At the heart of this site lay a tryptophan, a broad aromatic surface on a helix, with a histidine and a lysine close by in sequence. It belonged to a Retrotransposon Copia-like N-terminal domain-containing protein from the orchid Dendrobium. The binder was a 63-residue minibinder. Every structure and every ranking described here was computed; nothing was measured at the bench.

Target sequence: MATSATSSPSGVSRDTSSEVCIPPQLKFFMANVKTMVTVQLTKDNHLIWKSQLLKLFTANNYEGYLTGDIAKPPKQLLSSDGSVTVNPLYSTWMLIDQHLASAIYSTISASLLPYILNLESTHHI

Starting binder sequence: SKEARRARLEKQPARVIARLDRRKARIEARAGPGDAKAERKVARVRRMKFETYISFAIQYNNV

In silico complex, binder last:
């Protein structure tokens, strides 16, 4: 994950509307991770793990976050009079994307996860 | 030491990641508003970077 997960917003913005809440579909997805991904990523099962992960995402209509068909919205909107406003869809997209990343990491074995996190951290600098 | 060896092995994915980051920047610089094809290409770059981390983590674990 290129974003370094630790850069997540603190959760409360100037806009405290319900769009920053965890959508019920996402809660269902998170509860089903272990049901759909029955192996943890190890050195010996990368293809099986990837296949199960893709099935999990597809079954929950989240595959577009992987393919780009659900694109990251602009952070701000430009209205017709030139004013700039905050785009709440951006916050929702980021929230969902960050939870999907967390779900993926939860399926990575303890033998590999530290190395993957270290590689991500090193390449951010 | 083992840390020094792993740092040297880590440099191999840095070339791949740098190439992928340059590709992403090129896609974004040329993209028009709402360019769905560009968004899919950027998402593919993101997946390729993650696959690179996985592949190299497996190599580290075998050393």
């Amino acid at each position: 994950m290129a974003t370094s997960a630790t850069s997540s917003p603190s959760g409360v913005s100037r806009d405290t509307s319900s769009e920053v809440c965890i959508p019920p579909q996402l809660k269902f997805f998170m509860a089903n991770v272990k049901t759909m991904v029955t192996v943890q990523l190890t050195k010996d099962n990368h293809l099986i793990w990837k296949s199960q992960l893709l099935k999990l995402f597809t079954a929950n209509n989240y595959e577009g976050y992987l393919t780009g068909d659900i694109a990251k919205p602009p952070k701000q909107l430009l209205s017709s009079d030139g004013s700039v406003t905050v785009n709440p869809l951006y916050s929702t997209w980021m929230l969902i994307d960050q939870h999907l990343a967390s779900a993926i990491y939860s399926t990575i074995s303890a033998s590999l996860l530290p190395y993957i996190l270290n590689l991500e951290s090193t390449h951010h600098i | 030491s083992k840390e020094a060896r792993r740092a040297r092995l880590e440099k191999q994915p840095a070339r791949v990641i740098a190439r992928l980051d340059r590709r992403k920047a090129r896609i974004e610089a040329r993209a028009g508003p709402g360019d769905a094809k560009a968004e899919r290409k950027v998402a593919r770059v993101r997946r390729m970077k993650f696959e690179t981390y996985i592949s190299f983590a497996i190599q580290y674990n075998n050393v």

The tryptophan was target Trp49. Binder Ile54 packed against it, and against target Leu41 and His46. Most of the modelled interface came from the binder's second helix, which held all the contact residues from Glu39 to Asn61. Arg40 and Arg46 formed salt bridges with target Asp69 and Asp97, while Glu51 paired with target Lys50. The first helix added Arg6, against target Tyr115, and Ile17, against target His123.

Each variant below was compared with the working design, meaning the best-ranked sequence so far.

### Arg47Gln and Glu51Asn

The first variant carried the mutations Arg47Gln and Glu51Asn, both in the second helix. It ranked far worse than the starting design, which remained the working design. Arg47 had packed on target Leu66 and hydrogen-bonded to its backbone; Glu51 had hydrogen-bonded to target His46 and bridged Lys50. The variant's placement could not be modelled reliably, so its new contacts are unknown. Both mutations removed a charge, which probably mattered at least for Glu51, opposite a lysine.

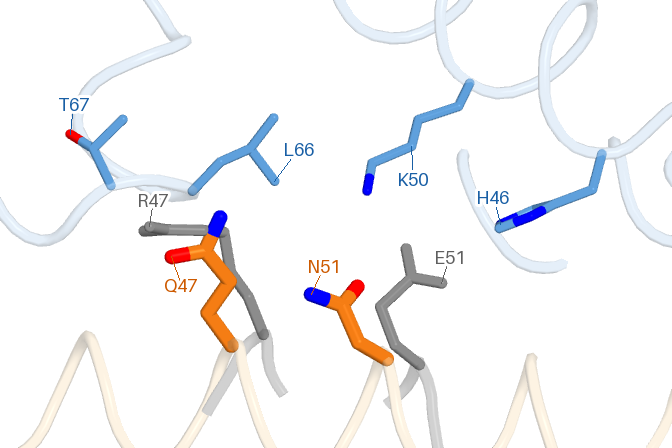
Arg47Gln and Glu51Asn, with the old side chains in gray, the new ones in orange and target His46, Lys50, Leu66 and Thr67 in blue. Throughout, dashed lines are the polar contacts of just the one model drawn; the text counts only contacts that most of the models share.

### Arg6Leu and Ala14Val

Next came Arg6Leu and Ala14Val, both in the first helix. This variant ranked better, and both mutations were carried forward. The contacts do not explain why. Arg6 had packed on target Tyr115, and Leu6 made no lasting contact with the target. Ala14 had only grazed target His123, and Val14 did not hold even that. The gain belonged to the pair, with nothing to show which mutation supplied it.

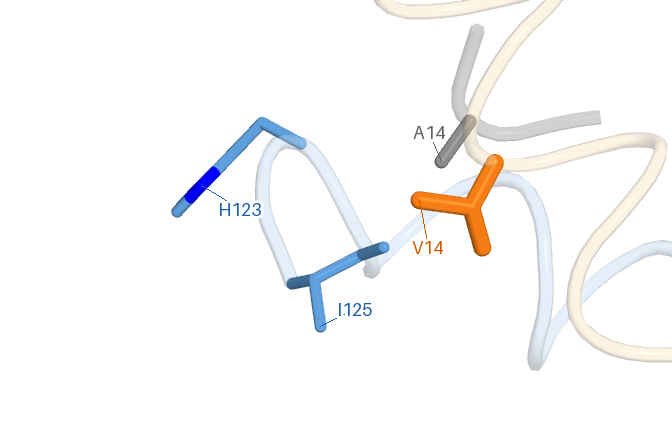
Ala14Val, with target His123 and Ile125.

### Arg47Ser and Phe50Leu

This variant joined Arg47Ser to Phe50Leu, one helix position apart from being neighbors of Glu51 on either side. It ranked worse, and the working design stood. Ser47 lost both the packing on target Leu66 and the hydrogen bond to its backbone. Phe50 had packed on target Ile104 and Tyr105, which Leu50 only brushed. Smaller side chains at both positions probably left too little contact, though the two losses cannot be weighed separately.

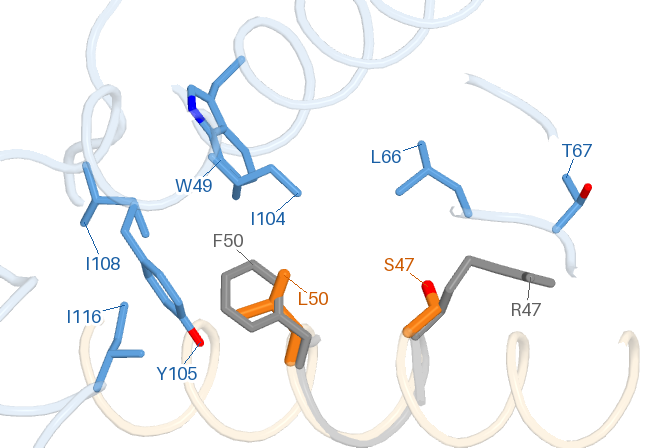
Phe50Leu and Arg47Ser, with target Trp49, Leu66, Thr67, Ile104, Tyr105, Ile108 and Ile116.

### Phe50Glu and Ile54Val

Here Phe50Glu was combined with Ile54Val, and the variant ranked far worse. Neither mutation was kept. In the working design, Phe50 lay on target Ile104 and Tyr105, while Ile54 filled the space by target Leu41, His46 and Trp49. No dependable pose emerged for the variant. A charged glutamate was probably a poor replacement for an aromatic ring in this largely greasy patch; what the slimmer valine contributed is unclear.

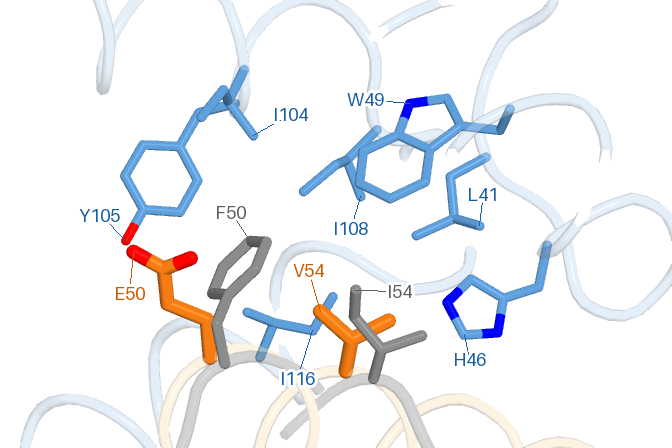
Phe50Glu and Ile54Val, with the variant laid onto the earlier design's pose, beside target Leu41, His46, Trp49, Ile104, Tyr105, Ile108 and Ile116.

### Arg47Leu and Ala57Gly

Arg47Leu and Ala57Gly were tried together. The variant ranked lower, so the working design was unchanged. Leu47 still packed on target Leu66, but it could not make the side-chain hydrogen bond that Arg47 had made. Ala57 had packed on target Leu112 and Ile116; Gly57 touched only Leu112 and Tyr115, and those lightly. New packing of Ile17 on target His123 and Phe50 on target Trp49 did not make up the difference. The lost hydrogen bond and the lost methyl group are both plausible causes.

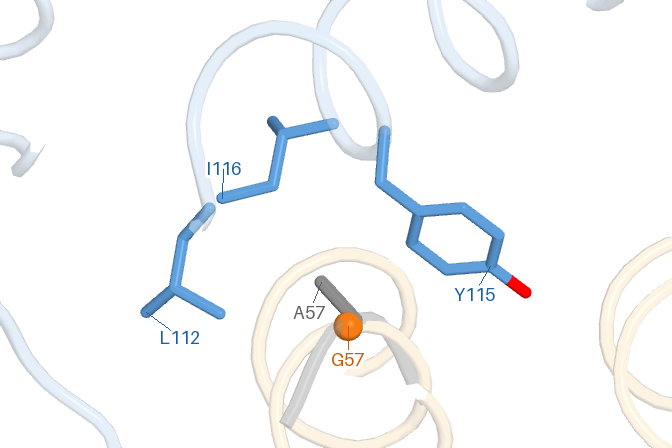
Ala57Gly, with target Leu112, Tyr115 and Ile116.

### Glu39Leu and Ala43Pro

The mutations were Glu39Leu and Ala43Pro, near the start of the second helix's contact surface. The variant ranked far worse and was set aside. Glu39 had packed on target Ala71, and Ala43 on target Thr67. What replaced those contacts could not be modelled with confidence. Proline is a poor fit within a helix, so Ala43Pro may well have disturbed the segment that carried most of the interface, but Glu39Leu was not tested apart from it.

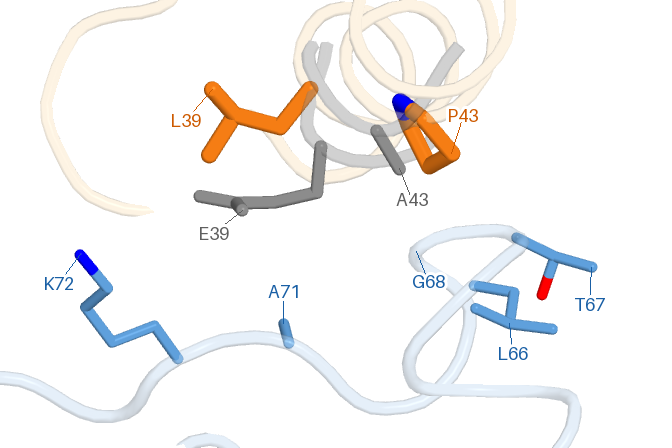
Ala43Pro and Glu39Leu, with the variant laid onto the earlier design's pose, beside target Leu66, Thr67, Gly68, Ala71 and Lys72.

### Arg46Asp and Tyr53Phe

Arg46Asp reversed a charge, and Tyr53Phe removed a hydroxyl group. Together they ranked far worse, leaving the working design in place. Arg46 had formed a salt bridge with target Asp97; an aspartate there would set negative against negative, the likelier source of trouble. Tyr53 had packed on target Leu119 and Glu120. Since the variant had no trustworthy pose, the effect of Phe53 remained open.

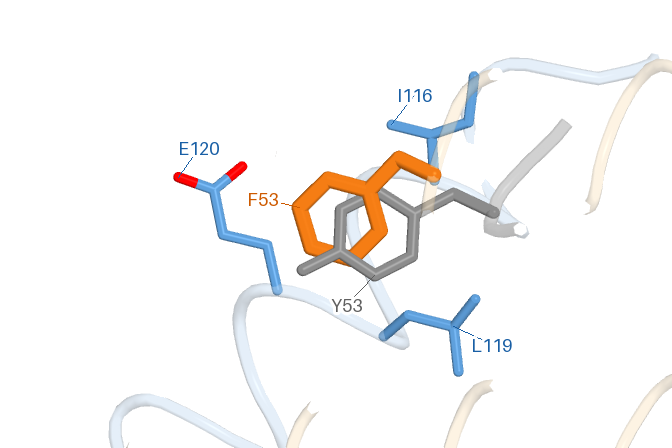
Tyr53Phe, with target Ile116, Leu119 and Glu120.

### Ile54Phe and Tyr60Phe

This variant placed phenylalanine at two positions, through Ile54Phe and Tyr60Phe. It ranked far worse, and neither mutation was adopted. Ile54 had nestled against target Leu41, His46 and Trp49, and Tyr60 had packed on target Tyr115. The model gave no reliable account of the new contacts. The bulkier ring at position 54 may not have fitted where isoleucine had, although Tyr60Phe cannot be cleared of blame.

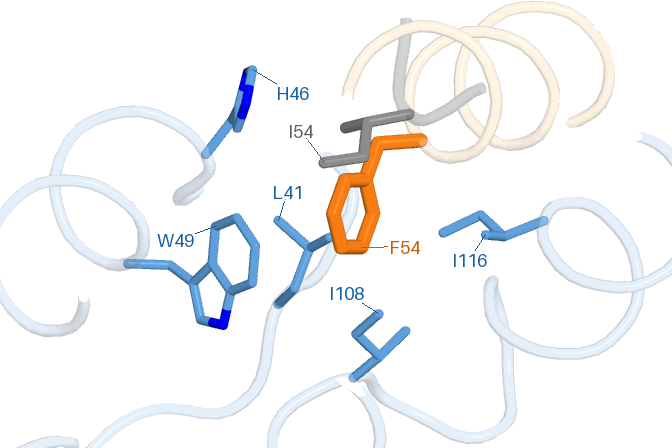
Ile54Phe, with the variant laid onto the earlier design's pose, beside target Leu41, His46, Trp49, Ile108 and Ile116.

### Pro13Lys and Val14Met

Attention returned to the first helix with Pro13Lys and Val14Met. The variant ranked far worse, so Pro13 and Val14 stayed. Pro13 had packed on target Leu119, while Lys13 found no stable partner; position 14 had none before or after. Elsewhere the interface shifted: Arg46 and Phe50 gained packing on target Ile125 and Ala57 on Tyr115, while Phe50 lost Tyr105 and Asn61 lost Tyr115. Swapping a nonpolar residue for a charged one beside a leucine probably hurt.

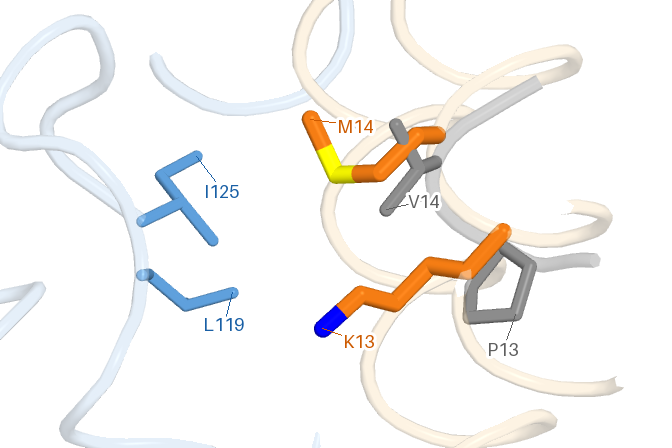
Pro13Lys and Val14Met, with target Leu119 and Ile125.

### Tyr53Trp and Ile54Met

Tyr53Trp enlarged one side chain, and Ile54Met exchanged a branched one for a longer, more flexible one. The pair ranked far worse and was not carried forward. Tyr53 had packed on target Leu119 and Glu120, and Ile54 on target Leu41, His46 and Trp49. With no settled pose for the variant, its contacts cannot be compared. Both changes altered the size or shape of a packed side chain, which may be why the fit suffered.

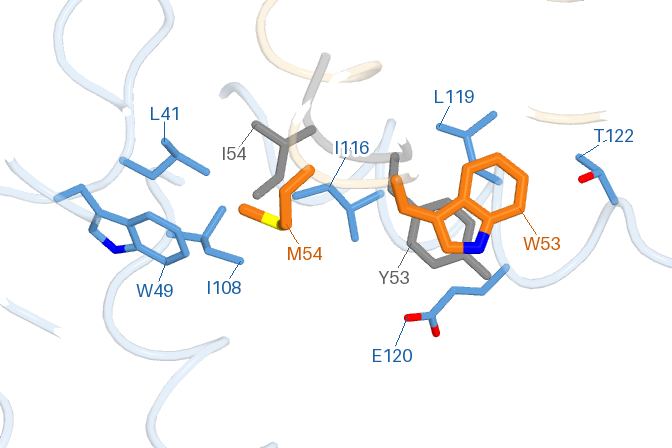
Ile54Met and Tyr53Trp, with target Leu41, Trp49, Ile108, Ile116, Leu119, Glu120 and Thr122.

### Ala43Tyr and Arg47Tyr

Two tyrosines entered through Ala43Tyr and Arg47Tyr. The variant ranked far worse, and the working design held. Ala43 had packed on target Thr67, while Arg47 had covered target Leu66 and hydrogen-bonded to its backbone. No new arrangement was predicted with confidence. Alanine's small size suggests limited room beside Thr67, so the large ring at position 43 may have clashed; the loss of Arg47 could have added to the damage.

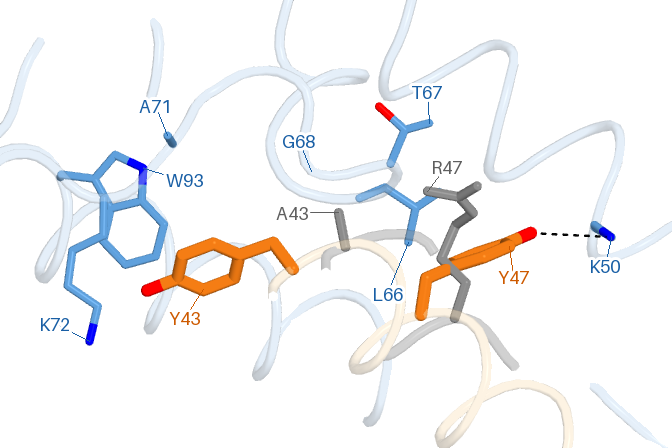
Ala43Tyr and Arg47Tyr, with target Lys50, Leu66, Thr67, Gly68, Ala71, Lys72 and Trp93.

### Arg40Leu and Glu51Lys

Arg40Leu and Glu51Lys altered two charged positions. They ranked far worse together, and both original residues were retained. Arg40 had packed on target Asp69 and formed a salt bridge with it, which leucine could not do. Glu51 had bridged target Lys50 and hydrogen-bonded to target His46. The variant's pose was unreliable, but a lysine facing Lys50 would probably have repelled it.

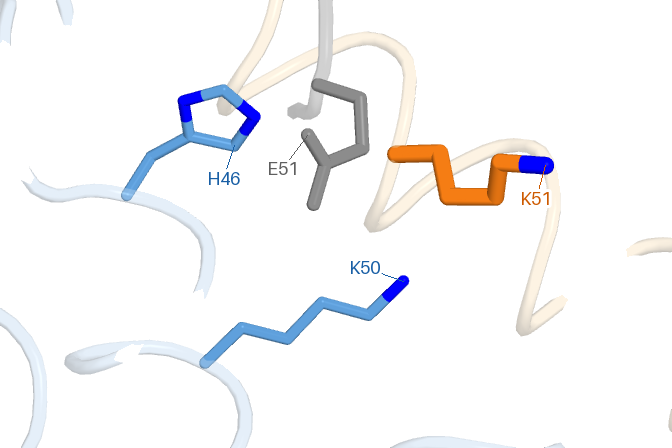
Glu51Lys, with target His46 and Lys50.

### Pro13Phe and Tyr53Gln

One mutation fell in each helix: Pro13Phe in the first, Tyr53Gln in the second. The variant ranked far worse and changed nothing in the working design. Pro13 had packed on target Leu119, and Tyr53 on Leu119 and Glu120. The new contacts could not be resolved. Glutamine offers no aromatic surface, which may have weakened packing near Leu119, but the larger side chain at position 13 was an equally possible cause.

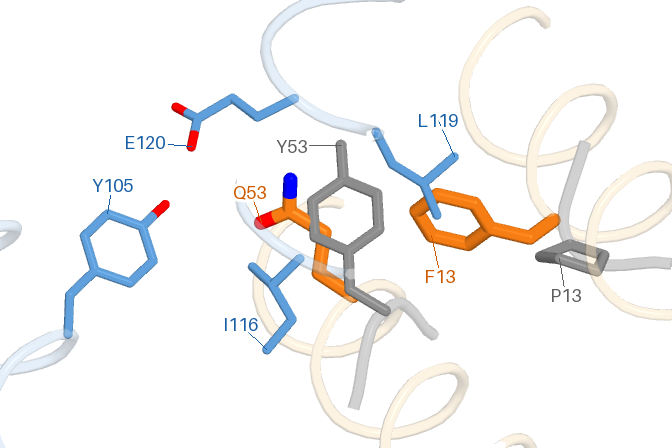
Tyr53Gln and Pro13Phe, with target Tyr105, Ile116, Leu119 and Glu120.

### Tyr53Arg and Tyr60Arg

Both tyrosines became arginines through Tyr53Arg and Tyr60Arg. The variant ranked better, and the two mutations joined the working design. Arg53 kept the packing on target Leu119 and Glu120, extended it to Ile116, formed a salt bridge with Glu120 and hydrogen-bonded to Tyr105. Arg60 still packed on target Tyr115. Ile17 gained Leu119, Phe50 gained Trp49 and Phe56 gained Tyr115, while Asn61 lost Tyr115. The positive charge beside Glu120 probably helped, though Arg60's share was not isolated.

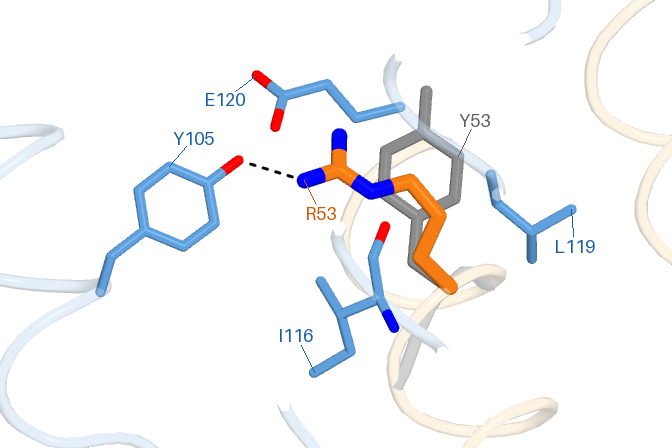
Tyr53Arg, with target Tyr105, Ile116, Leu119 and Glu120.

### Glu39Gln and Glu51Asp

Glu39Gln removed a charge, while Glu51Asp kept one on a shorter side chain. The variant ranked about level with the working design, which was left as it was. Gln39 packed on target Ala71 just as Glu39 had. Asp51 kept the salt bridge with target Lys50 but lost the hydrogen bond to His46. Retaining the negative charge opposite Lys50 probably explains why so little changed.

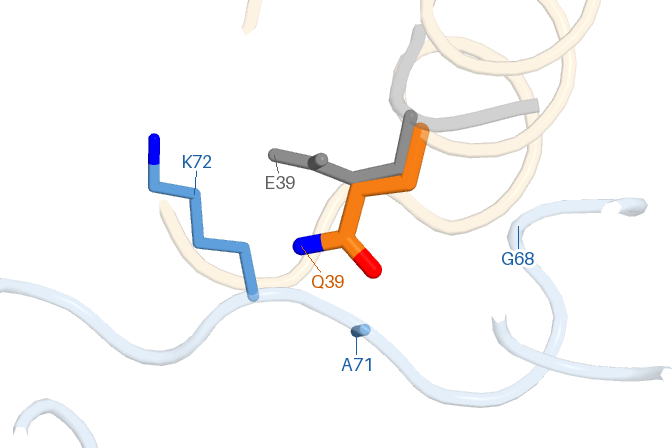
Glu39Gln, with target Gly68, Ala71 and Lys72.

### Glu39Lys and Glu51Pro

The same positions were changed again, now by Glu39Lys and Glu51Pro. This time the variant ranked far worse, and both glutamates remained. Glu39 had packed on target Ala71; Glu51 had bridged Lys50 and hydrogen-bonded to His46. No confident placement followed the change. Proline could neither carry the negative charge nor sit comfortably within a helix, a likely handicap, while the part played by Lys39 was unresolved.

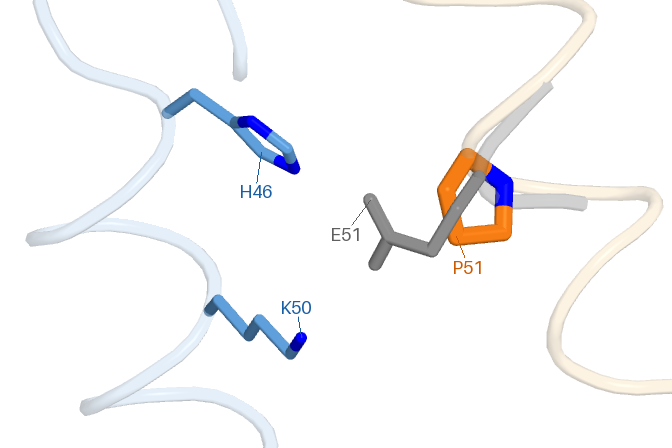
Glu51Pro, with the variant laid onto the earlier design's pose, beside target His46 and Lys50.

### Arg53Leu and Ala57Leu

Arg53Leu and Ala57Leu introduced two leucines into the second helix. The variant ranked far worse, so Arg53 and Ala57 were kept. Arg53 had packed on target Ile116, Leu119 and Glu120, with a salt bridge to Glu120 and a hydrogen bond to Tyr105. Ala57 had packed on target Leu112 and Ile116. The replacement contacts were not reliably modelled. Leucine could not reproduce Arg53's polar interactions, a probable cost, but the added bulk at position 57 may also have counted.

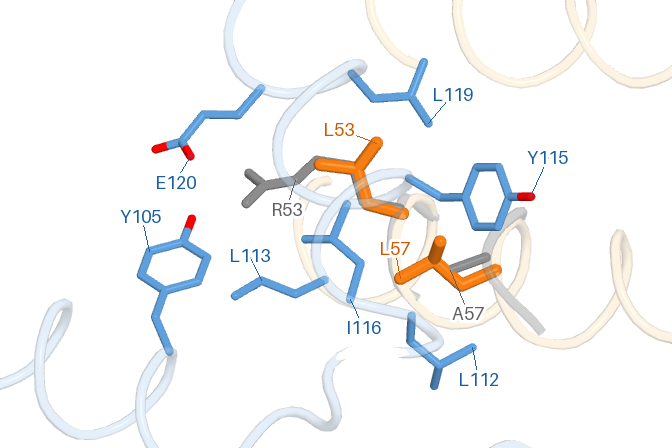
Arg53Leu and Ala57Leu, with the variant laid onto the earlier design's pose, beside target Tyr105, Leu112, Leu113, Tyr115, Ile116, Leu119 and Glu120.

### Val14Ala and Arg60Tyr

Val14Ala and Arg60Tyr each restored a residue from the starting design. The variant ranked worse, and Val14 and Arg60 were retained. The contacts hardly account for it: Tyr60 packed on target Tyr115 as Arg60 had, and position 14 merely traded a faint touch on Leu119 for one on His123. The result favored keeping the pair without showing which residue mattered more.

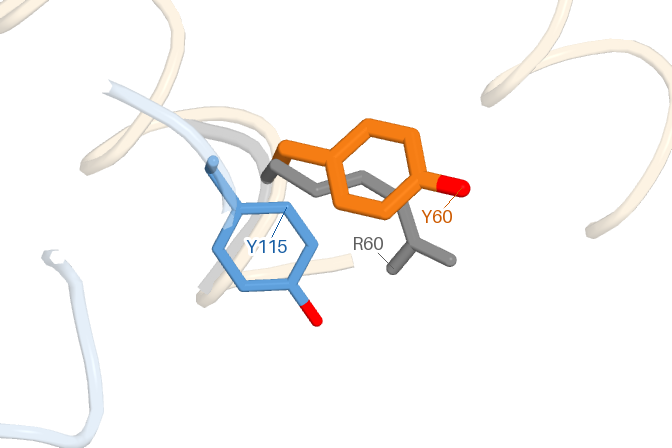
Arg60Tyr, with target Tyr115.

### The final design

The overall best was the working design with Arg6Leu, Ala14Val, Tyr53Arg and Tyr60Arg. It ranked far better than the starting design, and its interface was predicted with confidence.

Final binder sequence: SKEARLARLEKQPVRVIARLDRRKARIEARAGPGDAKAERKVARVRRMKFETRISFAIQRNNV

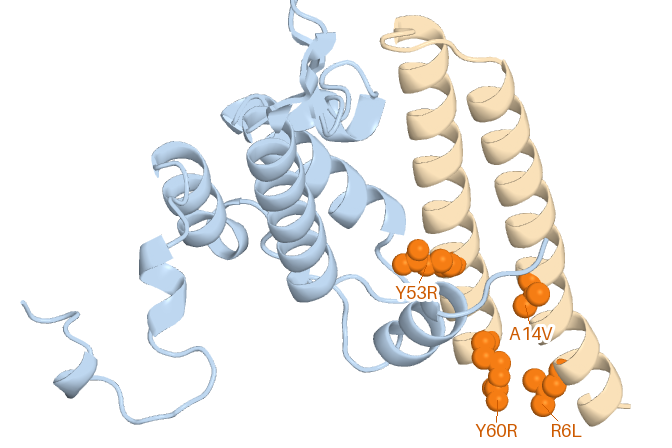
The whole final complex, with the target in pale blue, the binder in pale orange and the side chains that differ from the start as orange spheres.

### What this target wants from a binder

The predictions favored a second helix that matched charge with charge around a nonpolar center. They supported arginine at positions 40 and 46, facing target Asp69 and Asp97, and an acid at 51, facing Lys50. Aspartate served there about as well as glutamate when paired with Glu39Gln; asparagine, lysine and proline all appeared in far lower-ranked variants. Arginine was also favored at 47, beside Leu66, where glutamine, serine, leucine and tyrosine each belonged to a variant that ranked lower.

In the center, the predictions favored phenylalanine at 50, near Trp49, Ile104 and Tyr105, and isoleucine at 54, against Leu41, His46 and Trp49. Valine, phenylalanine and methionine at 54 all came in variants that ranked far worse. Alanine looked best at 43 and 57, where both tested replacements at each position accompanied lower rankings.

Toward the end of the helix, arginine suited position 53, between Glu120 and a nonpolar patch, and was kept at 60 against Tyr115. In the first helix, Pro13 was worth preserving beside Leu119, while Leu6 and Val14 were favored for reasons the contacts did not reveal.

The predictions advised against reversing the charges that face Asp97 and Lys50, placing proline within the second helix, and resizing its closely packed side chains. Most of these mutations were tested in pairs, so the individual lessons remain provisional.